Designing a minibinder for UPF0311 protein AMIS_56570

The target is UPF0311 protein AMIS_56570 from Actinomycetes.

Target sequence: MLELPDPRLALAFEARVDVAASLDIGDGLQFTPITGGTVSGPRLSGRVLAGGGDWSTTRGQVTALDAHYLLEADDGAVIDIRNRGFWRASPEVEARVEAGEDLPETHYYYRTSPVFSTSAPDHAWLASTVFVGLARGERGQVCIRFFEVL

Starting binder sequence: NEKEERMEELQMRYGWLMMPQDRLEEEREQLKEQFAQVFQQLYEVPEDDPEEKERLMEQLEQLKEELRRTNRQLNRVLDMMEEVLQEMAELQ

Every structure and outcome here is a computer prediction, with nothing measured in a lab.

1. Does changing the binder's tryptophan 16 to glutamate undermine what the starting design already does well? No, it is predicted to build on it. Neither side chain, on the first helix, makes lasting contact with the target, so the contacts do not explain the gain. This design becomes the running best, with Glu16 carried forward.

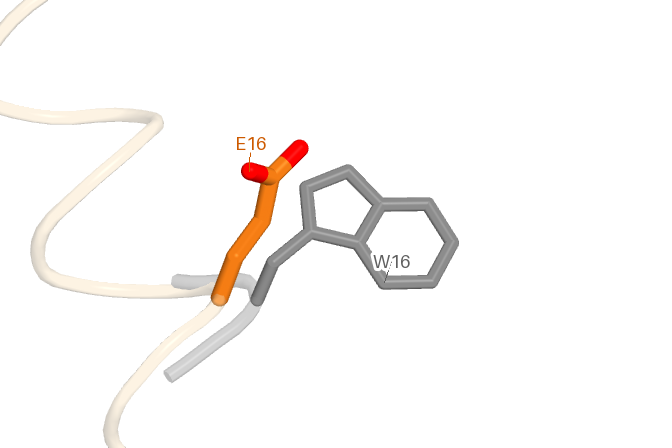
Tryptophan 16 to glutamate, with the old side chain gray and the new one orange; target residues, blue in these close-ups, are too distant to appear here. Throughout, dashed lines are the polar contacts of just the one model drawn; the text counts only contacts that most of the models share.

2. How does the design with leucine 78 to glutamate fare against the running best? It fares far worse in the prediction. Leu78, on the second helix, rests against the target's Arg59, whereas glutamate only grazes it despite their opposite charges. Nonpolar contact with the arginine probably matters more here than another negative charge. Leu78 stays.

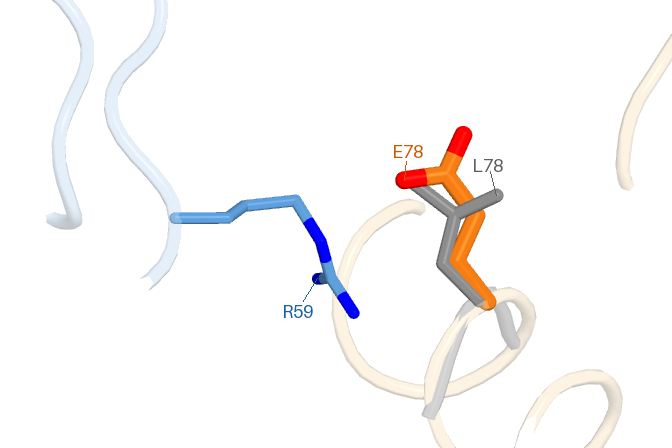
Leucine 78 to glutamate, with the target's Arg59.

3. If arginine 72 were changed to lysine, would the binder lose grip on the target? No, its predicted grip stays about the same. On the second helix, Arg72 lies against Asp27 in a target loop and forms a salt bridge with it. Lysine keeps the contact without the bridge, suggesting that the charge pair adds little. Arg72 remains.

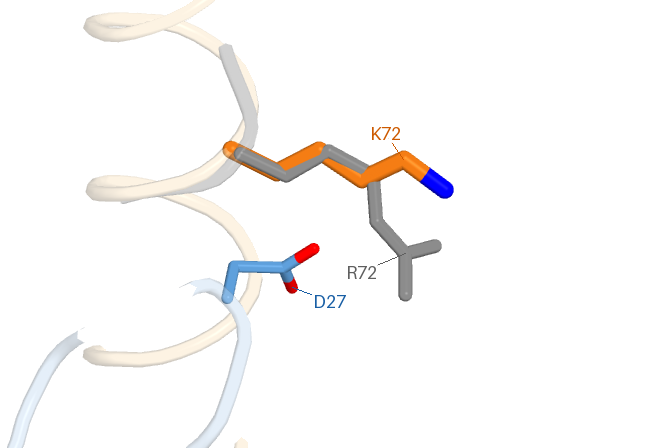
Arginine 72 to lysine, with the target's Asp27.

4. Is binding gained or reduced with arginine 28 to threonine, glutamate 29 to tryptophan and phenylalanine 35 to methionine together? Predicted binding is greatly reduced. On the first helix, position 28 loses its faint contact with the target's Leu29 and Thr57, and position 29 loses its salt bridge to the target's Arg82. Phe35 nestles among the target's Leu23, Ile25, Phe31 and Trp55, of which methionine reaches only Trp55. The binder shifts, and its Asn71, Arg72 and Asn75 lose contacts with the target's Asp27. Poorer hydrophobic packing is a plausible cause, but the three effects cannot be separated. None is kept.

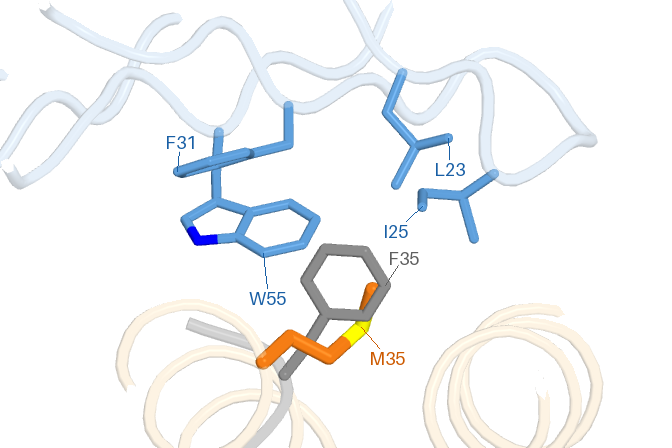
Phenylalanine 35 to methionine, with the target's Leu23, Ile25, Phe31 and Trp55.

5. Does asparagine 71 to glutamine undermine the running best? No, it is predicted to improve on it. Asn71, on the second helix, touches the target's Leu29 and hydrogen bonds to the backbone of its Asp27. Glutamine gives up that bond but lies against both residues, so its extra carbon may provide a closer fit. Gln71 joins Glu16 in the new running best.

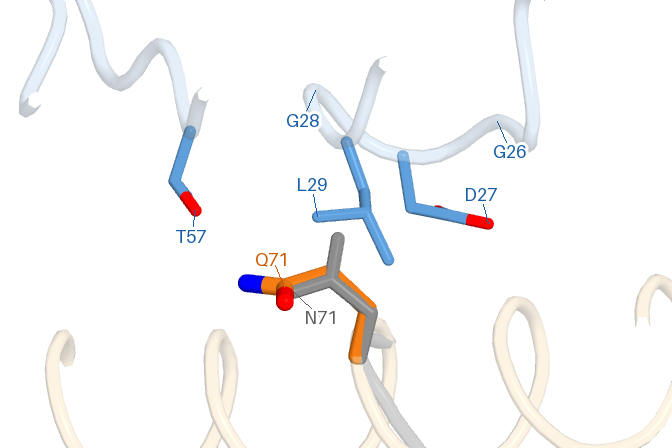
Asparagine 71 to glutamine, with the target's Gly26, Asp27, Gly28, Leu29 and Thr57.

6. How does arginine 72 to lysine fare now that Gln71 is present? It is predicted to fare about equally with the running best. Lysine again touches the target's Asp27 without forming the salt bridge, so the new neighbor does not seem to make that bridge more important. Arg72 is retained.

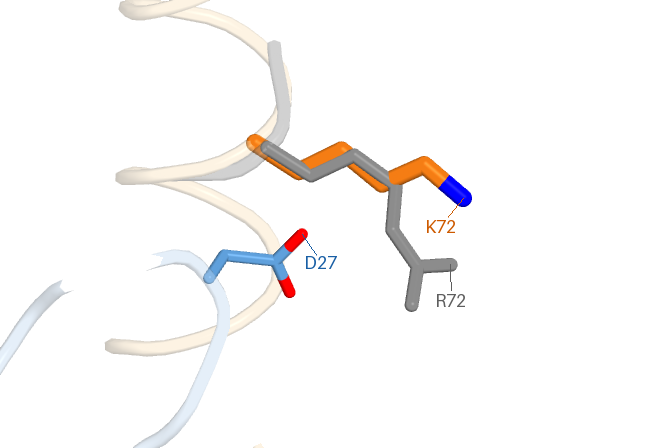
Arginine 72 to lysine, beside the target's Asp27.

7. Would lysine 32 to leucine cost the binder its grip? Yes, the modelled grip loosens sharply. Both side chains reach from the first helix to the target's Trp55, so the contacts do not account for the loss. Lysine's positive charge may suit that aromatic ring or the target's nearby Asp66 in a way leucine cannot. Lys32 stays.

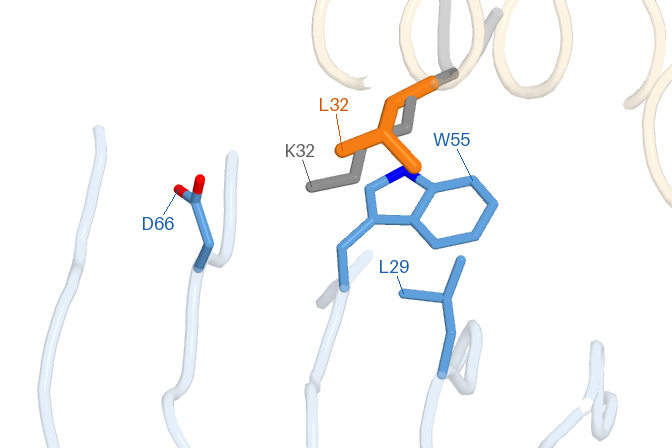
Lysine 32 to leucine, with the target's Leu29, Trp55 and Asp66.

8. Is binding gained or reduced with arginine 68 to lysine? Neither; predicted binding is essentially unchanged. Arg68, on the second helix, covers the target's Gly26 and forms a salt bridge with its Asp27. Lysine keeps only the Gly26 contact, so this bridge also appears dispensable. The running best keeps Arg68.

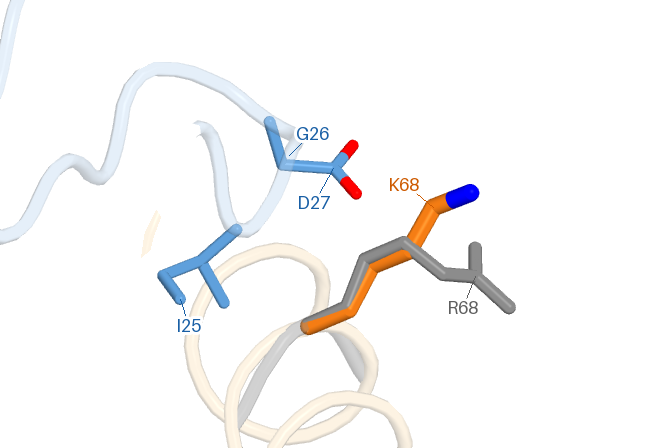
Arginine 68 to lysine, with the target's Ile25, Gly26 and Asp27.

9. Does glutamate 29 to glutamine undermine the running best? No, it keeps pace in the prediction. The binder's Glu29 pairs with the target's Arg82 but also sits near the like charge of its Asp66. Neutral glutamine hydrogen bonds to Arg82 instead, and the lost attraction and relieved repulsion may roughly cancel. Glu29 remains.

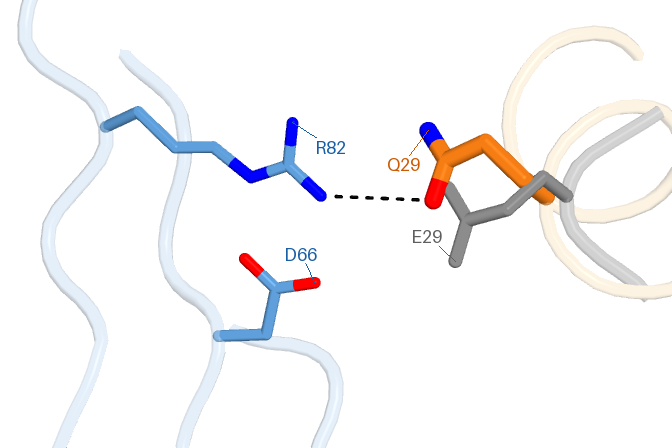
Glutamate 29 to glutamine, with the target's Asp66 and Arg82.

10. How does the design with phenylalanine 35 to isoleucine compare with the running best? It is predicted to fare far worse. Phe35 contacts the target's Leu23, Ile25, Phe31 and Trp55, while the isoleucine design cannot be placed reliably on the target, leaving its contacts unknown. A smaller, branched side chain probably cannot span this hydrophobic patch as the ring does, which also fits the earlier result with methionine. Phe35 stays.

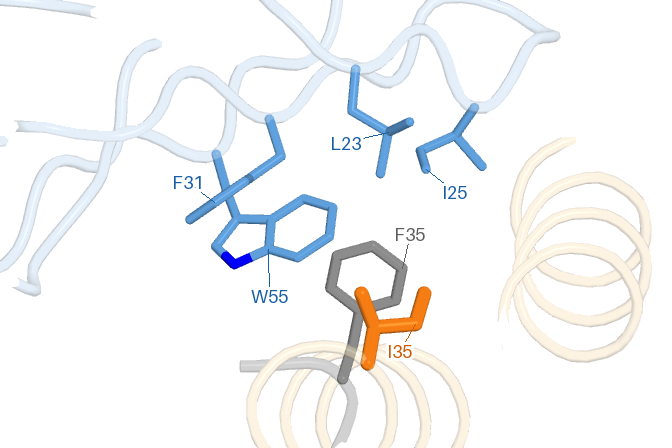
Phenylalanine 35 to isoleucine, with the target's Leu23, Ile25, Phe31 and Trp55.

11. With glutamate 82 to lysine, would the binder lose grip? No, its computed grip is about the same. Glu82, on the second helix, forms a salt bridge with the target's Arg59, whereas lysine makes no persistent contact. The charge reversal may be tolerated because the binder's Asp79 also serves as a partner for Arg59. The substitution is not adopted.

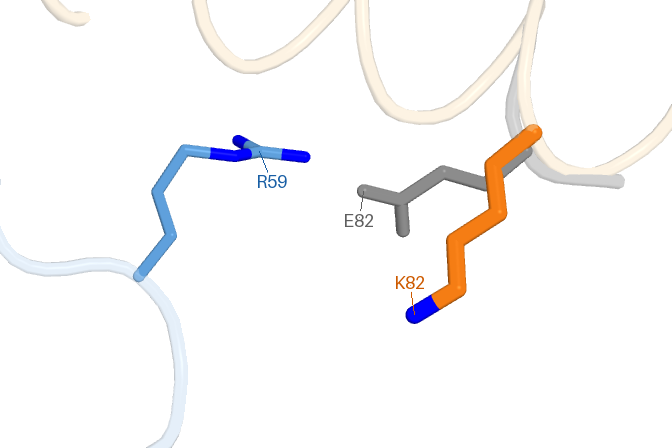
Glutamate 82 to lysine, with the target's Arg59.

12. Is binding gained or reduced with arginine 68 to lysine, glutamine 71 to leucine and asparagine 75 to glutamine? It is predicted to fall steeply. Position 68 trades the target's Gly26 and Asp27 for Ile25, and position 71 keeps the target's Leu29 but loses Asp27. Asn75 hydrogen bonds to the target's Arg59 and the backbone of its Asp27, while glutamine merely brushes Arg59.

Elsewhere, the binder's Arg72 loses Asp27, and its Leu78 and Asp79 lose Arg59. New contacts from the binder's Ala36, Gln40 and Lys64 to the target's Phe31, Gly51 and Asp24, respectively, do not compensate. Since Lys68 alone is tolerated, suspicion falls on position 71, position 75 or the combination. None is kept.

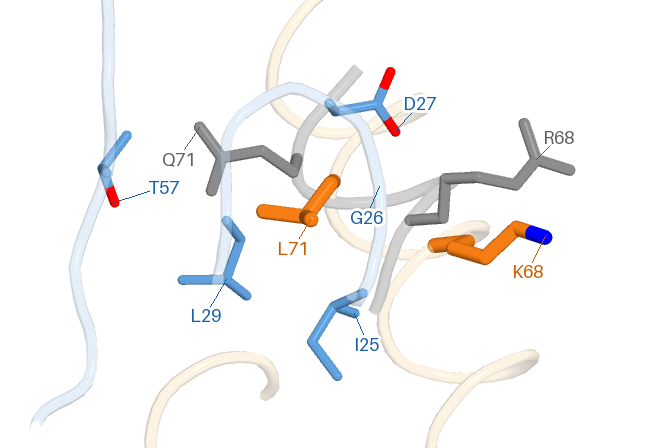
Glutamine 71 to leucine and arginine 68 to lysine, with the target's Ile25, Gly26, Asp27, Leu29 and Thr57.

13. Do lysine 32 to aspartate, lysine 64 to tyrosine and arginine 68 to lysine together undermine the running best? Yes, severely, according to the prediction. The original residues touch the target's Trp55, Ile25 and Gly26–Asp27, respectively, but the new design has no dependable placement from which to read contacts. Aspartate near the target's Asp66 could be repelled, consistent with a preference for lysine at 32, though Tyr64 may share the blame. All three are dropped.

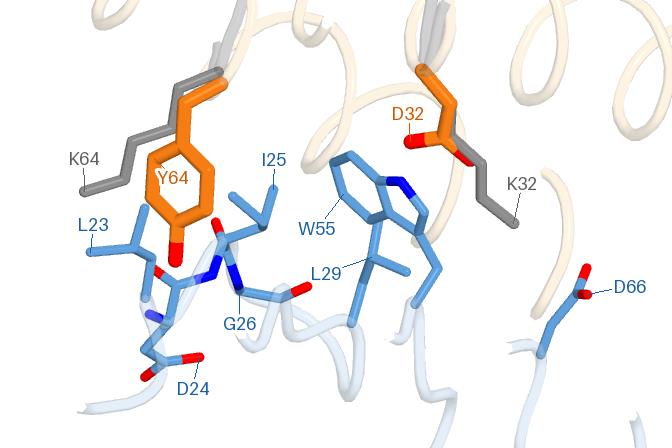
Lysine 64 to tyrosine and lysine 32 to aspartate, overlaid on the earlier design's pose, with the target's Leu23, Asp24, Ile25, Gly26, Leu29, Trp55 and Asp66.

14. How does the design with arginine 68 to methionine fare? It is predicted to roughly match the running best. Methionine loses the salt bridge to the target's Asp27 but lies against its Gly26 and Ile25. Together with the lysine result, this suggests that a long, flexible side chain suffices, charged or not. Arg68 remains.

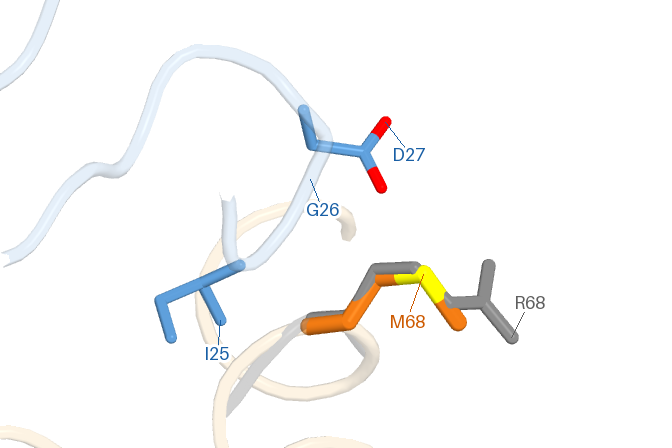
Arginine 68 to methionine, with the target's Ile25, Gly26 and Asp27.

15. Would arginine 72 to histidine loosen the binder's hold? No, the expected hold is much the same. Histidine still touches the target's Asp27 and replaces the salt bridge with a hydrogen bond. All three side chains tried here keep that contact, which may be all the position requires. Arg72 stays.

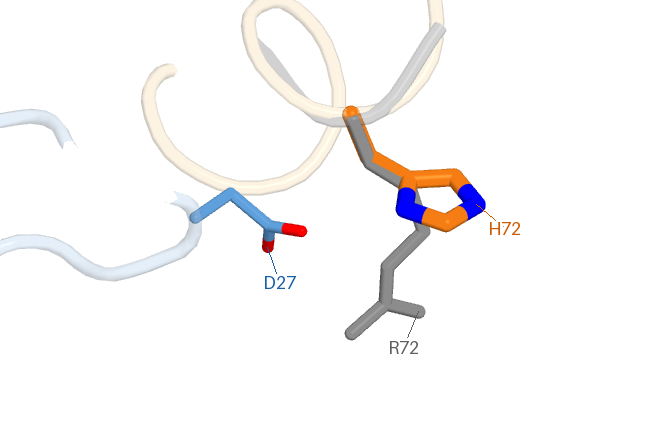
Arginine 72 to histidine, with the target's Asp27.

16. Is binding gained or reduced with alanine 36 to threonine, phenylalanine 39 to tyrosine and glutamine 40 to tryptophan? The prediction is a gain. On the first helix, Ala36 has no lasting contact, while threonine meets the target's Phe31 and hydrogen bonds to its Trp55. Tyr39 preserves phenylalanine's contacts with the target's Leu23, Phe31 and Pro33.

Gln40 only skims the target's Gly51, but tryptophan spreads across its Pro33, Ile34, Thr35 and Gly51 and hydrogen bonds to the backbone at Gly51 and Gly52. Glycines lack side chains, which may let the large ring approach closely. The broader interface probably explains the gain, though no single substitution can be credited. All three enter the running best.

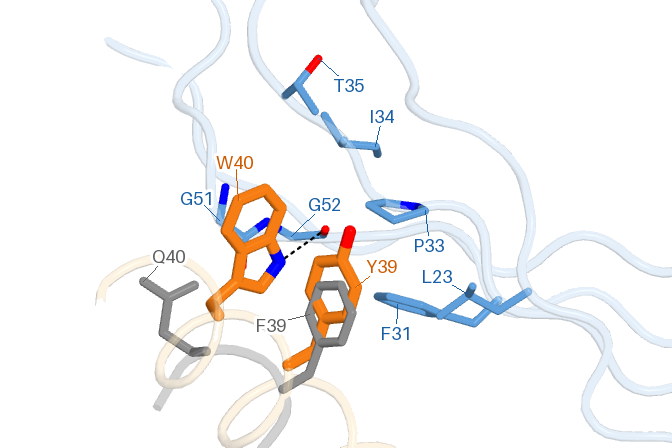
Glutamine 40 to tryptophan and phenylalanine 39 to tyrosine, with the target's Leu23, Phe31, Pro33, Ile34, Thr35, Gly51 and Gly52.

17. Does glutamate 29 to glutamine undermine this new running best? No, it is again predicted to keep pace. The salt bridge to the target's Arg82 and the like-charge encounter with its Asp66 give way to slight contact with both, while the binder's Arg28 gains a hydrogen bond to the target's Thr57. The charge at position 29 again seems to bring little net benefit. Glu29 is retained.

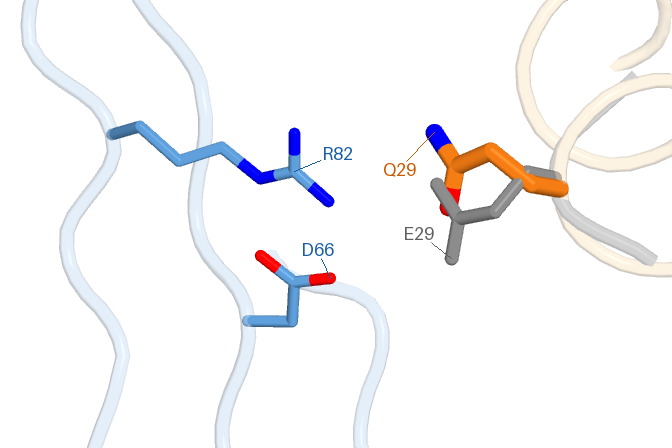
Glutamate 29 to glutamine, beside the target's Asp66 and Arg82.

The best design overall is design 16, which differs from the start by Glu16, Thr36, Tyr39, Trp40 and Gln71. It is predicted to bind far better than the starting design, with a confidently modelled interface.

Final binder sequence: NEKEERMEELQMRYGELMMPQDRLEEEREQLKEQFTQVYWQLYEVPEDDPEEKERLMEQLEQLKEELRRTQRQLNRVLDMMEEVLQEMAELQ

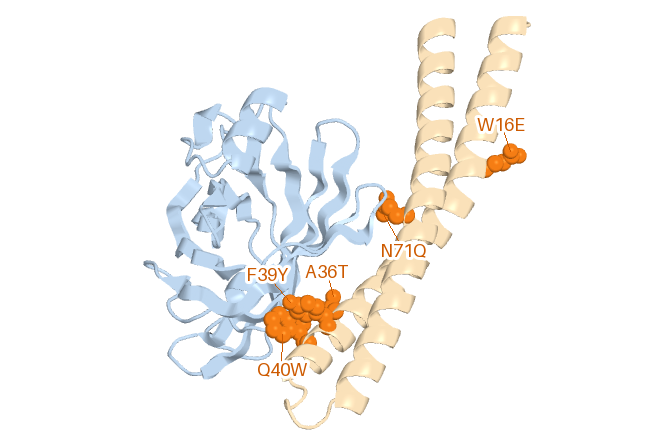
The whole final complex, with the target pale blue, the binder pale orange and the side chains that differ from the start as orange spheres.

On the binder's first helix, the predictions favor phenylalanine at 35 for the target's hydrophobic patch of Leu23, Ile25, Phe31 and Trp55, and lysine at 32 beside that tryptophan. They favor Thr36, Tyr39 and Trp40 as a group, combining aromatic packing with hydrogen bonds and extending the interface toward the target's Gly51 and Gly52. Away from the interface, glutamate is preferred to tryptophan at 16.

On the second helix, they favor glutamine at 71 against the target's Asp27 and Leu29, and leucine at 78 against its Arg59. Asn75, which links the target's Asp27 and Arg59, appears worth keeping, although it is never changed alone. The salt bridges from binder positions 29, 68, 72 and 82 can each be given up with little predicted effect.

The predictions argue against trading the ring at 35 for a smaller aliphatic side chain, putting leucine at 32 or glutamate at 78, and making combined changes that pull the second helix from the target's Asp27 and Arg59. Overall, they favor close-fitting side chains over any single salt bridge tested.